A protein surface that mixes helix, strand and loop poses an awkward chemical problem. Its nonpolar side chains lie among charged and polar groups, and a partner must cover the former while replacing any hydrogen bonds to water that it takes from the latter. The surface here belongs to a CobW C-terminal domain-containing protein from Deinococcus, and the partner is a 90-residue minibinder. All structures and binding effects described here are computed, and none is measured.

Target sequence: MISVSRTSALSTPNRRKSFTLEADQCLSLWGWQALTERIVTRPGHVLRVKGHLSLDAHPERLLVQAVRDVMTIEPTGQPRDNTCQLVVIGRDLNPSEEREFFARALTFQPSNPLARTGVAAER

Starting binder: QEKEYYNFLLVFNYRVEVDGKEKSYDIPLPFAVAASEDKATQTFLLNIEGEKIEVKVNFEKLSDNTAELEIIITYPDGEVEDLKYTVELR

Co-folded model of the target and the binder:
């Protein structure tokens, strides 16, 4: 008797990919801005980013998560350890291309720094 | 086709008391808007020493070279602060 039932057929082809961006160094402030731009301008492709960052502009290790147009940032209370690790979940992303971008972002310095800065409220 | 973006860097300063000592945080909040868009929003959810702050940034283009940047901050006690700035676009 032939009964066609596939366990893998219960999982339709999954177009989502999960990959990790890693570095054993700090991410520059401008690199963080460029990474954020890349995430928020591709909402149908970058679905979720989660992990930790060491920024050269911040003394503490940061936990970060981005989902759609919401970014969560949590200073951990621990000194930065000069490492970054971000798990990216998305669609139609090329992990090699994303890793090349991240590698360039680590030391990114724009030729024309931003002229506009919002004033953050103090409490 | 090449896309142009306006990039803003907001720095959020927040002070908390930890073990009897005041601790000050300066959290960089990068925000980018495609130049083709007249409006955009970005929400930042901050968790600082267990205190949750929401920072919502709204962008609205006013002319070819000016925009309003609105920053809405919701503090852990529910207090809301609404800040508006006119910024130049390049």
């Amino acid at each position: 008797m032939i009964s066609v039932s596939r366990t893998s057929a219960l999982s339709t082809p999954n177009r989502r990919k999960s990959f990790t961006l890693e570095a054993d160094q700090c991410l520059s402030l401008w690199g963080w801005q460029a990474l954020t731009e890349r995430i928020v301008t591709r909402p149908g492709h970058v679905l979720r980013v989660k992990g930790h960052l060491s920024l050269d502009a911040h003394p503490e290790r940061l936990l970060v998560q981005a989902v759609r147009d919401v970014m969560t940032i949590e200073p951990t209370g621990q000194p930065r350890d000069n490492t970054c690790q971000l798990v990216v979940i998305g669609r139609d992303l090329n992990p090699s291309e994303e890793r090349e971008f991240f590698a360039r972002a680590l030391t990114f310095q724009p030729s024309n720094p931003l002229a506009r800065t919002g004033v953050a409220a103090e409490r | 086709q090449e896309k142009e973006y306006y990039n803003f860097l907001l720095v959020f300063n927040y002070r908390v008391e930890v073990d009897g000592k005041e601790k000050s945080y300066d959290i960089p909040l990068p925000f980018a808007v495609a130049a083709s868009e007249d409006k955009a929003t970005q929400t930042f959810l901050l968790n600082i020493e267990g205190e949750k702050i929401e920072v919502k940034v709204n962008f609205e283009k006013l002319s070819d070279n000016t925009a309003e940047l609105e920053i809405i901050i919701t503090y852990p006690d529910g207090e809301v602060e609404d800040l508006k700035y006119t910024v130049e676009l390049r």

Every mutation is made in the binder, on the best design so far, called the current lead. The starting design has no reliably predicted binding mode.

The first trial is Gln42Met, and the mutant looks like an improvement in the prediction. A well-defined complex now emerges, with Met42, on the binder's third strand, resting against target Asp69 and Met71. Exchanging a polar amide for a flexible thioether plausibly makes this position easier to bury. The variant becomes the current lead.

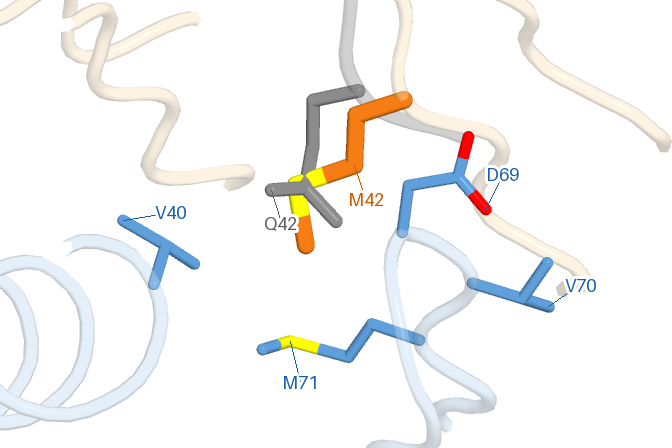
Gln42Met beside target Val40, Asp69, Val70 and Met71, with the old side chain gray, the new one orange and the target's residues blue. In every panel, a dashed line is a polar contact in that particular model; some don't hold up in repeat predictions, and the text doesn't count them.

Versus the current lead, the Leu46Tyr variant is predicted to be a far weaker binder. Leu46, also on the third strand, lies against target Ile73, an aliphatic pairing. With tyrosine, the complex can no longer be placed with confidence, perhaps because the rigid phenol does not fit the space. Leucine stays.

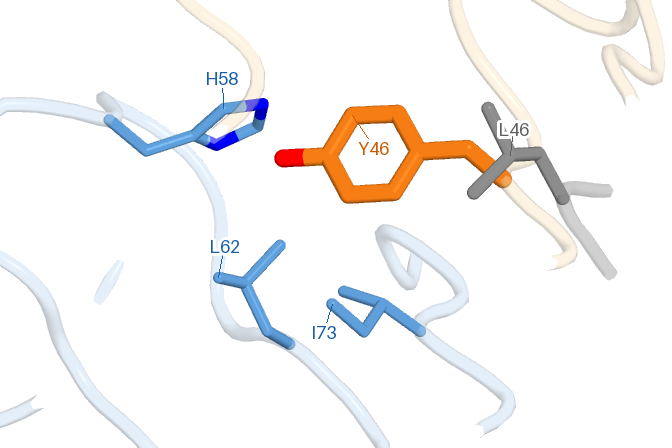
Leu46Tyr with target His58, Leu62 and Ile73.

Predicted affinity for the Asn13Gly variant stays about the same. Asn13, on the first strand, forms a main-chain hydrogen bond with target Ala121 and touches Glu122, whereas glycine only grazes both. These contacts appear to contribute little, and the mutation is not kept.

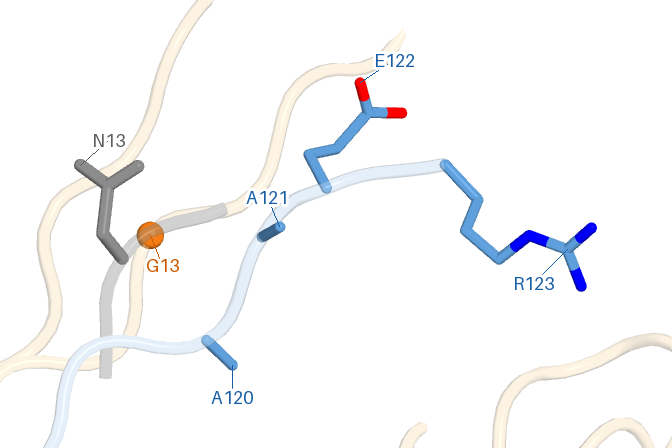
Asn13Gly with target Ala120, Ala121, Glu122 and Arg123.

Carrying Leu46Met, the binder forms a modelled interaction weaker than that of the current lead. Leucine's contact with target Ile73 again gives way to an uncertain binding mode, although the penalty is smaller than with tyrosine. Methionine is also nonpolar, so leucine's branched shape probably matters, and it is retained.

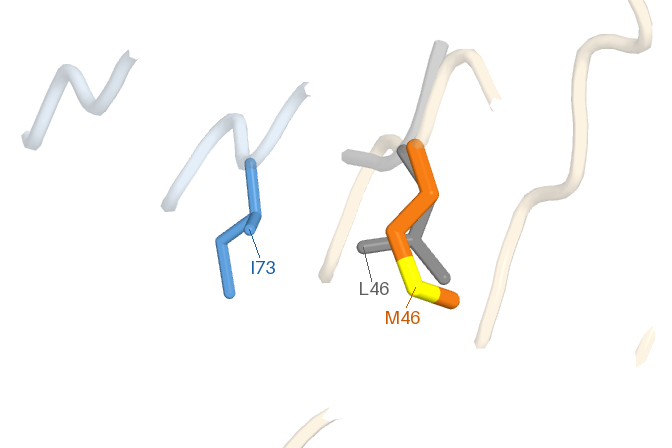
Leu46Met with target Ile73.

The Lys3Arg + Asn7Ser + Leu9Met substitutions greatly enhance predicted affinity. Position 3, in a loop, makes no lasting target contact with either residue. On the first strand, Asn7 hydrogen-bonds to target Gln33 and Glu37 and touches Arg116; the smaller Ser7 keeps the bond to Glu37 and sits against both helix residues. Met9 preserves leucine's contact with target Leu29 and also reaches Gln33.

Elsewhere, binder Tyr5 gains a hydrogen bond to target Glu37, binder Pro30 meets target Met71, and the backbone of binder Phe31 bonds to target Gln33. This suggests closer seating against the helix, though no single mutation can be credited. All three enter the current lead.

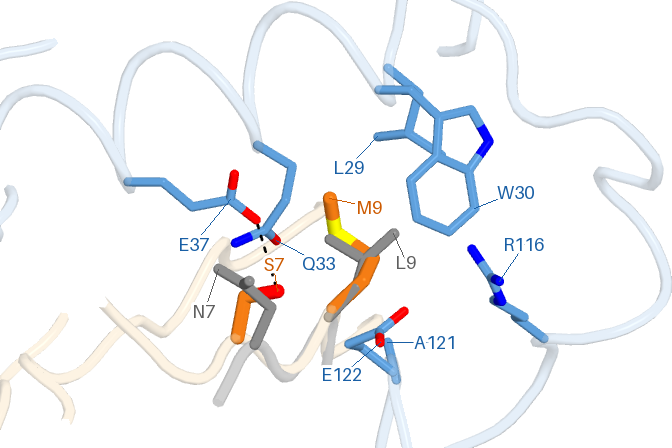
Asn7Ser + Leu9Met with target Leu29, Trp30, Gln33, Glu37, Arg116, Ala121 and Glu122.

The Leu45Tyr mutant looks like a wash in the prediction. Either residue, on the third strand, touches target Val70 and Thr72 and pairs its backbone with Met71 and Ile73. Such strand pairing uses main-chain atoms, which may explain the tolerance. Small contact gains and losses elsewhere accompany the change, which is not adopted.

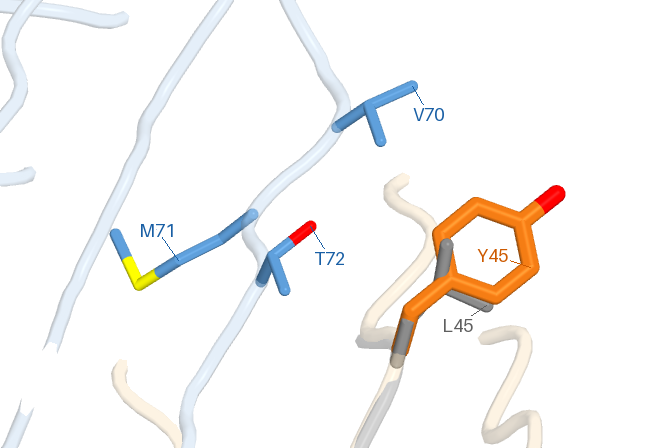
Leu45Tyr with target Val70, Met71 and Thr72.

Against the current lead, the Tyr5Lys variant is probably the stronger binder, as modelled. Tyr5, on the first strand, hydrogen-bonds to target Glu37 and leans on Glu37 and Thr41. Lysine drops the Thr41 contact and forms a salt bridge with Glu37, while binder Met42 shifts from target Met71 to Asp69 and Val70. The gain could reflect either the charge pair or removal of a bulky ring. Lys5 is carried forward.

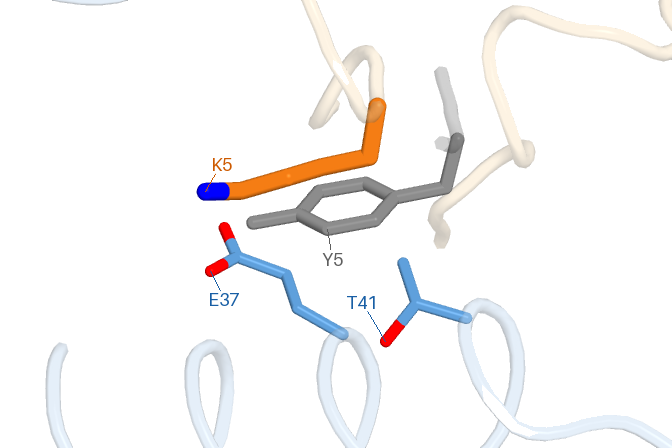
Tyr5Lys with target Glu37 and Thr41.

Predicted affinity for the Tyr25Trp variant is essentially unchanged. Tyr25, on the second strand, lies against target Glu60 and Pro75. Tryptophan keeps the proline contact and hydrogen-bonds to Glu60, but binder Lys23 loses its salt bridge to that glutamate. One polar interaction seems to replace another, and tyrosine stays.

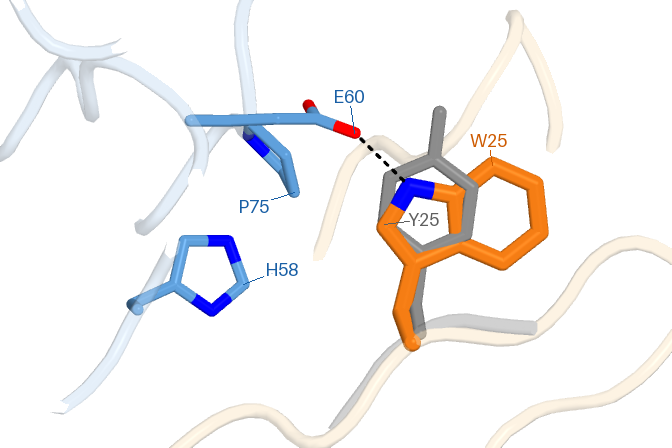
Tyr25Trp with target His58, Glu60 and Pro75.

With Asp26Arg + Met42Ala + Ile73Phe, the modelled interaction is far weaker than that of the current lead. In the lead, the backbone of binder Asp26 bonds to target His58, Met42 covers target Asp69 and Val70, and the binder's own Ile73, on its fifth strand, touches target Val119. The variant has no dependable binding mode. Charge reversal, lost nonpolar surface and added bulk are all possible causes, and the set is discarded.

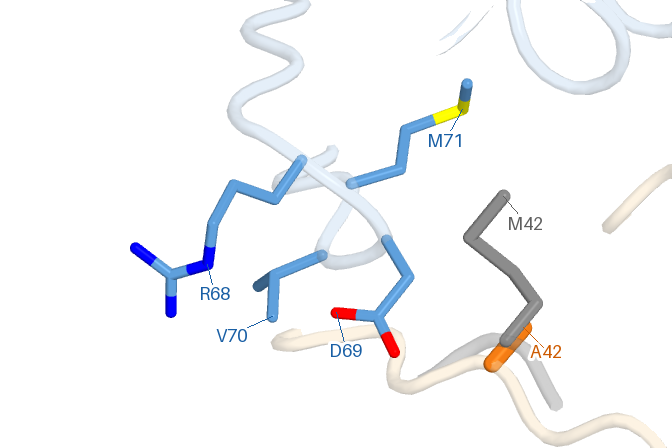
Met42Ala with target Arg68, Asp69, Val70 and Met71.

The Leu10Ile substitution is about neutral for predicted affinity. Leu10, on the first strand, rests on target Thr117, which isoleucine only brushes. Binder Val11 and Asn13 lose main-chain bonds to target Val119 and Ala121, while binder Met9 and Ala32 gain contacts with Trp30 and Val40 on the target helix. These shifts may offset each other, and the lead is unchanged.

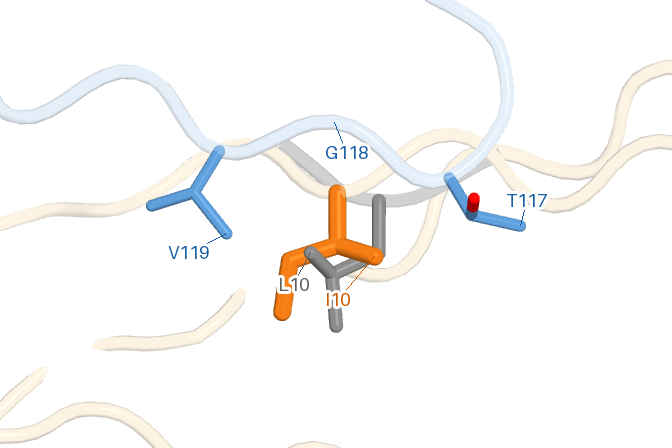
Leu10Ile with target Thr117, Gly118 and Val119.

The Leu69Arg mutant appears no better or worse in the model. Binder Leu69, on the fifth strand, scarcely reaches target Thr117, and arginine is similarly remote from Ala120. So marginal a position can apparently accept a charge. Binder Met42 loses its contacts and binder Asp77 its salt bridge to target Arg123, without evident cost. The mutation is not kept.

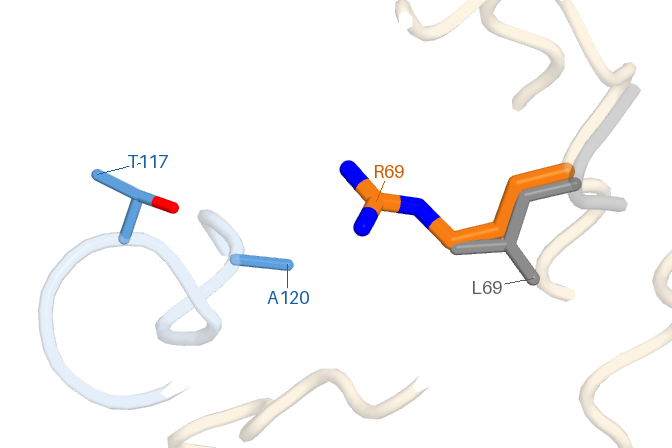
Leu69Arg with target Thr117 and Ala120.

Versus the current lead, Met9Val + Tyr25Val + Ile71Tyr is predicted to bind far more weakly. Val9 hardly reaches target Leu29 and Gln33, which methionine covers, and Val25 withdraws from target Glu60 and only skims Pro75. Binder position 71 touches target Val119 with either side chain. Shortening two contacting residues is a plausible cause, but the effects cannot be separated, and none of the three is retained.

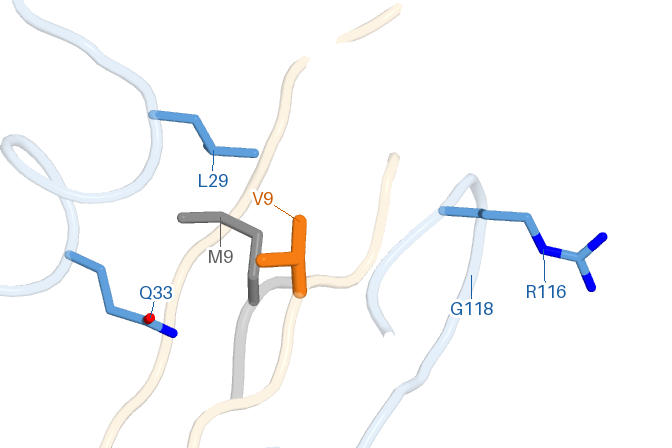
Met9Val with target Leu29, Gln33, Arg116 and Gly118.

Predicted affinity for the Asn13Asp variant holds roughly level. In this lead, Asn13 pairs through its backbone with target Val119 and Ala121 and touches Ala120, and aspartate does the same. Together with the glycine result, this suggests that the side chain matters little. Asparagine stays.

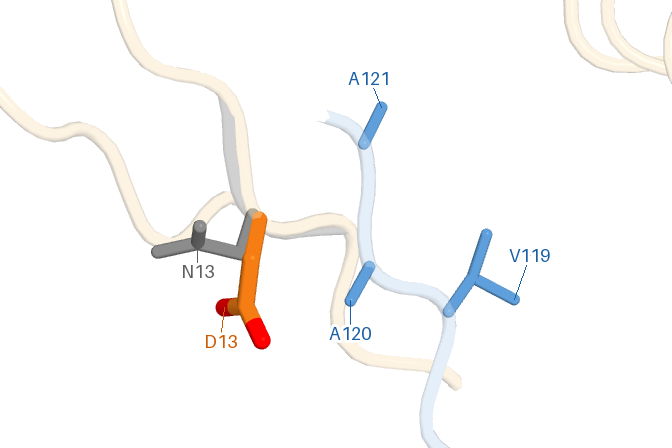
Asn13Asp with target Val119, Ala120 and Ala121.

Carrying Met42Tyr + Leu45Val + Leu46Val, the binder forms a much weaker modelled interaction than the current lead does. Tyr42 adds target Val40 and Met71 to methionine's contacts. Val45 keeps the strand pairing but loses target Val70, and Val46 falls almost out of reach of target Ile73. That last loss fits the earlier sensitivity of position 46, although this trial does not isolate it. The set is rejected.

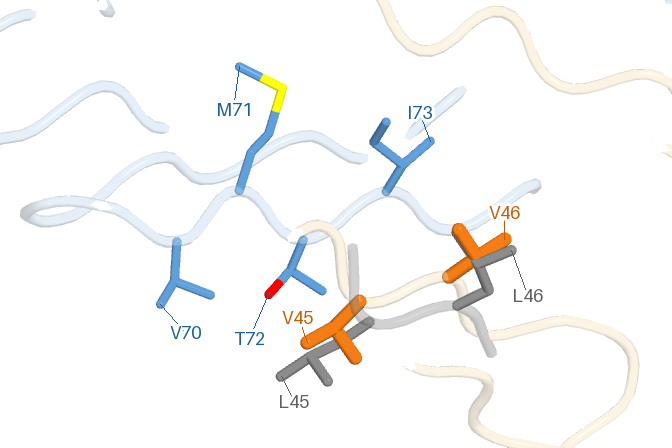
Leu45Val + Leu46Val with target Val70, Met71, Thr72 and Ile73.

The Leu45Lys substitution leaves predicted affinity about where it is. Lysine gives up leucine's contact with target Thr72 but keeps Val70 and the main-chain bonds to Met71 and Ile73. As with tyrosine, the backbone seems to do the essential work, and the lead keeps leucine.

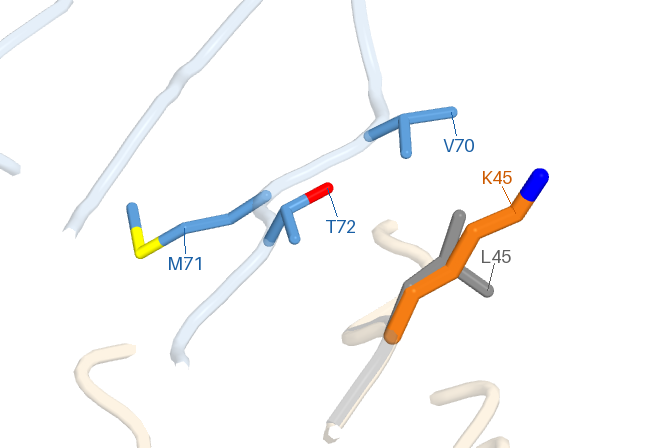
Leu45Lys with target Val70, Met71 and Thr72.

The Lys5Ala mutant looks like a step forward in the prediction. Alanine still touches target Glu37 but cannot form lysine's salt bridge. Binder Ser7 gains a hydrogen bond to target Gln33 and binder Leu69 meets target Val119, while binder residues 11 to 13 lose contacts with target Val119 and Ala121. The progression from tyrosine to lysine to alanine suggests that reduced bulk beside the helix counts for more than charge pairing. Ala5 joins the current lead.

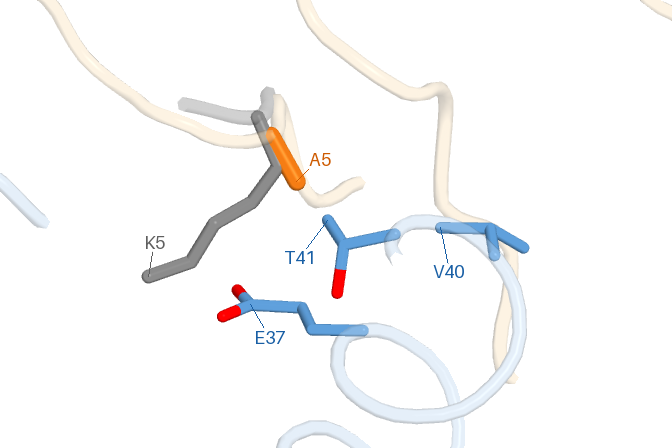
Lys5Ala with target Glu37, Val40 and Thr41.

Compared with the current lead, Asp26Glu + Ile27Ala + Leu45Tyr is expected to be a far weaker binder. On the second strand, Glu26 loses the backbone bond to target His58, and Ala27 no longer reaches target Ile73. Binder Lys23 and Tyr25 also let go of target Glu60 and Pro75. Tyr45 preserves the strand pairing and was neutral alone in an earlier lead, so suspicion falls on the other two mutations without distinguishing between them. The set is not adopted.

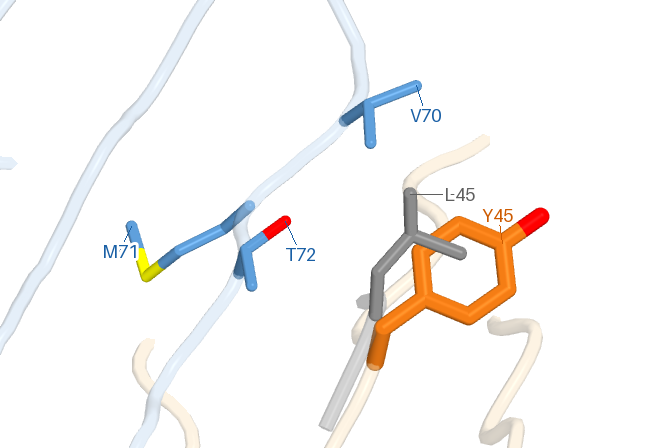
Leu45Tyr with target Val70, Met71 and Thr72.

The best design overall carries Lys3Arg + Tyr5Ala + Asn7Ser + Leu9Met + Gln42Met. It has a confidently modelled interface and is predicted to bind far better than the starting design.

Final binder: QEREAYSFMLVFNYRVEVDGKEKSYDIPLPFAVAASEDKATMTFLLNIEGEKIEVKVNFEKLSDNTAELEIIITYPDGEVEDLKYTVELR

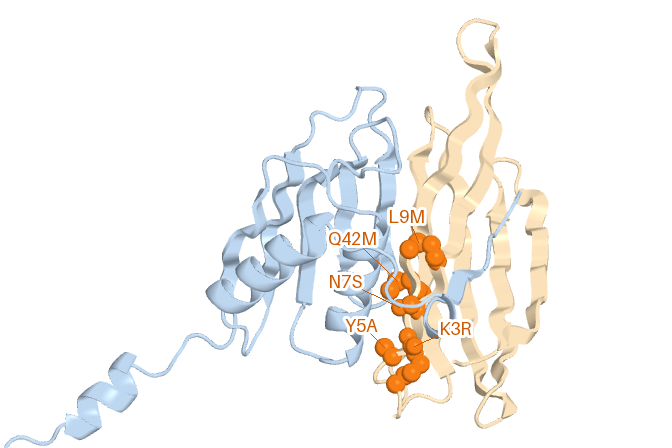
The whole final complex, with the target pale blue, the binder pale orange and the side chains that differ from the start as orange spheres.

The predictions favor a binder that pairs its third strand with the target's strand, through the backbones of binder residues 43, 45 and 47, while also covering the nearby helix. Along that strand they favor methionine at 42, against target Asp69 and Val70, and leucine at 46, against target Ile73. Beside the helix they favor a small residue at binder position 5, near target Glu37. The best design also has a small hydrogen-bonding serine at 7, facing target Gln33 and Glu37, and a long nonpolar methionine at 9, over target Leu29 and Trp30, though these two are supported only as part of a group.

On the binder's second strand, tyrosine or tryptophan at 25 suits target Pro75, and Ile27 adds nonpolar cover for target Ile73. Binder positions 13, 45 and 69 tolerate quite different side chains. The predictions argue against tyrosine or methionine at 46 and a bulky residue at 5 and, less certainly, against shortening the side chains at 9, 25, 27, 42 or 46. At this site, fit appears to matter more than an added salt bridge or hydrogen bond.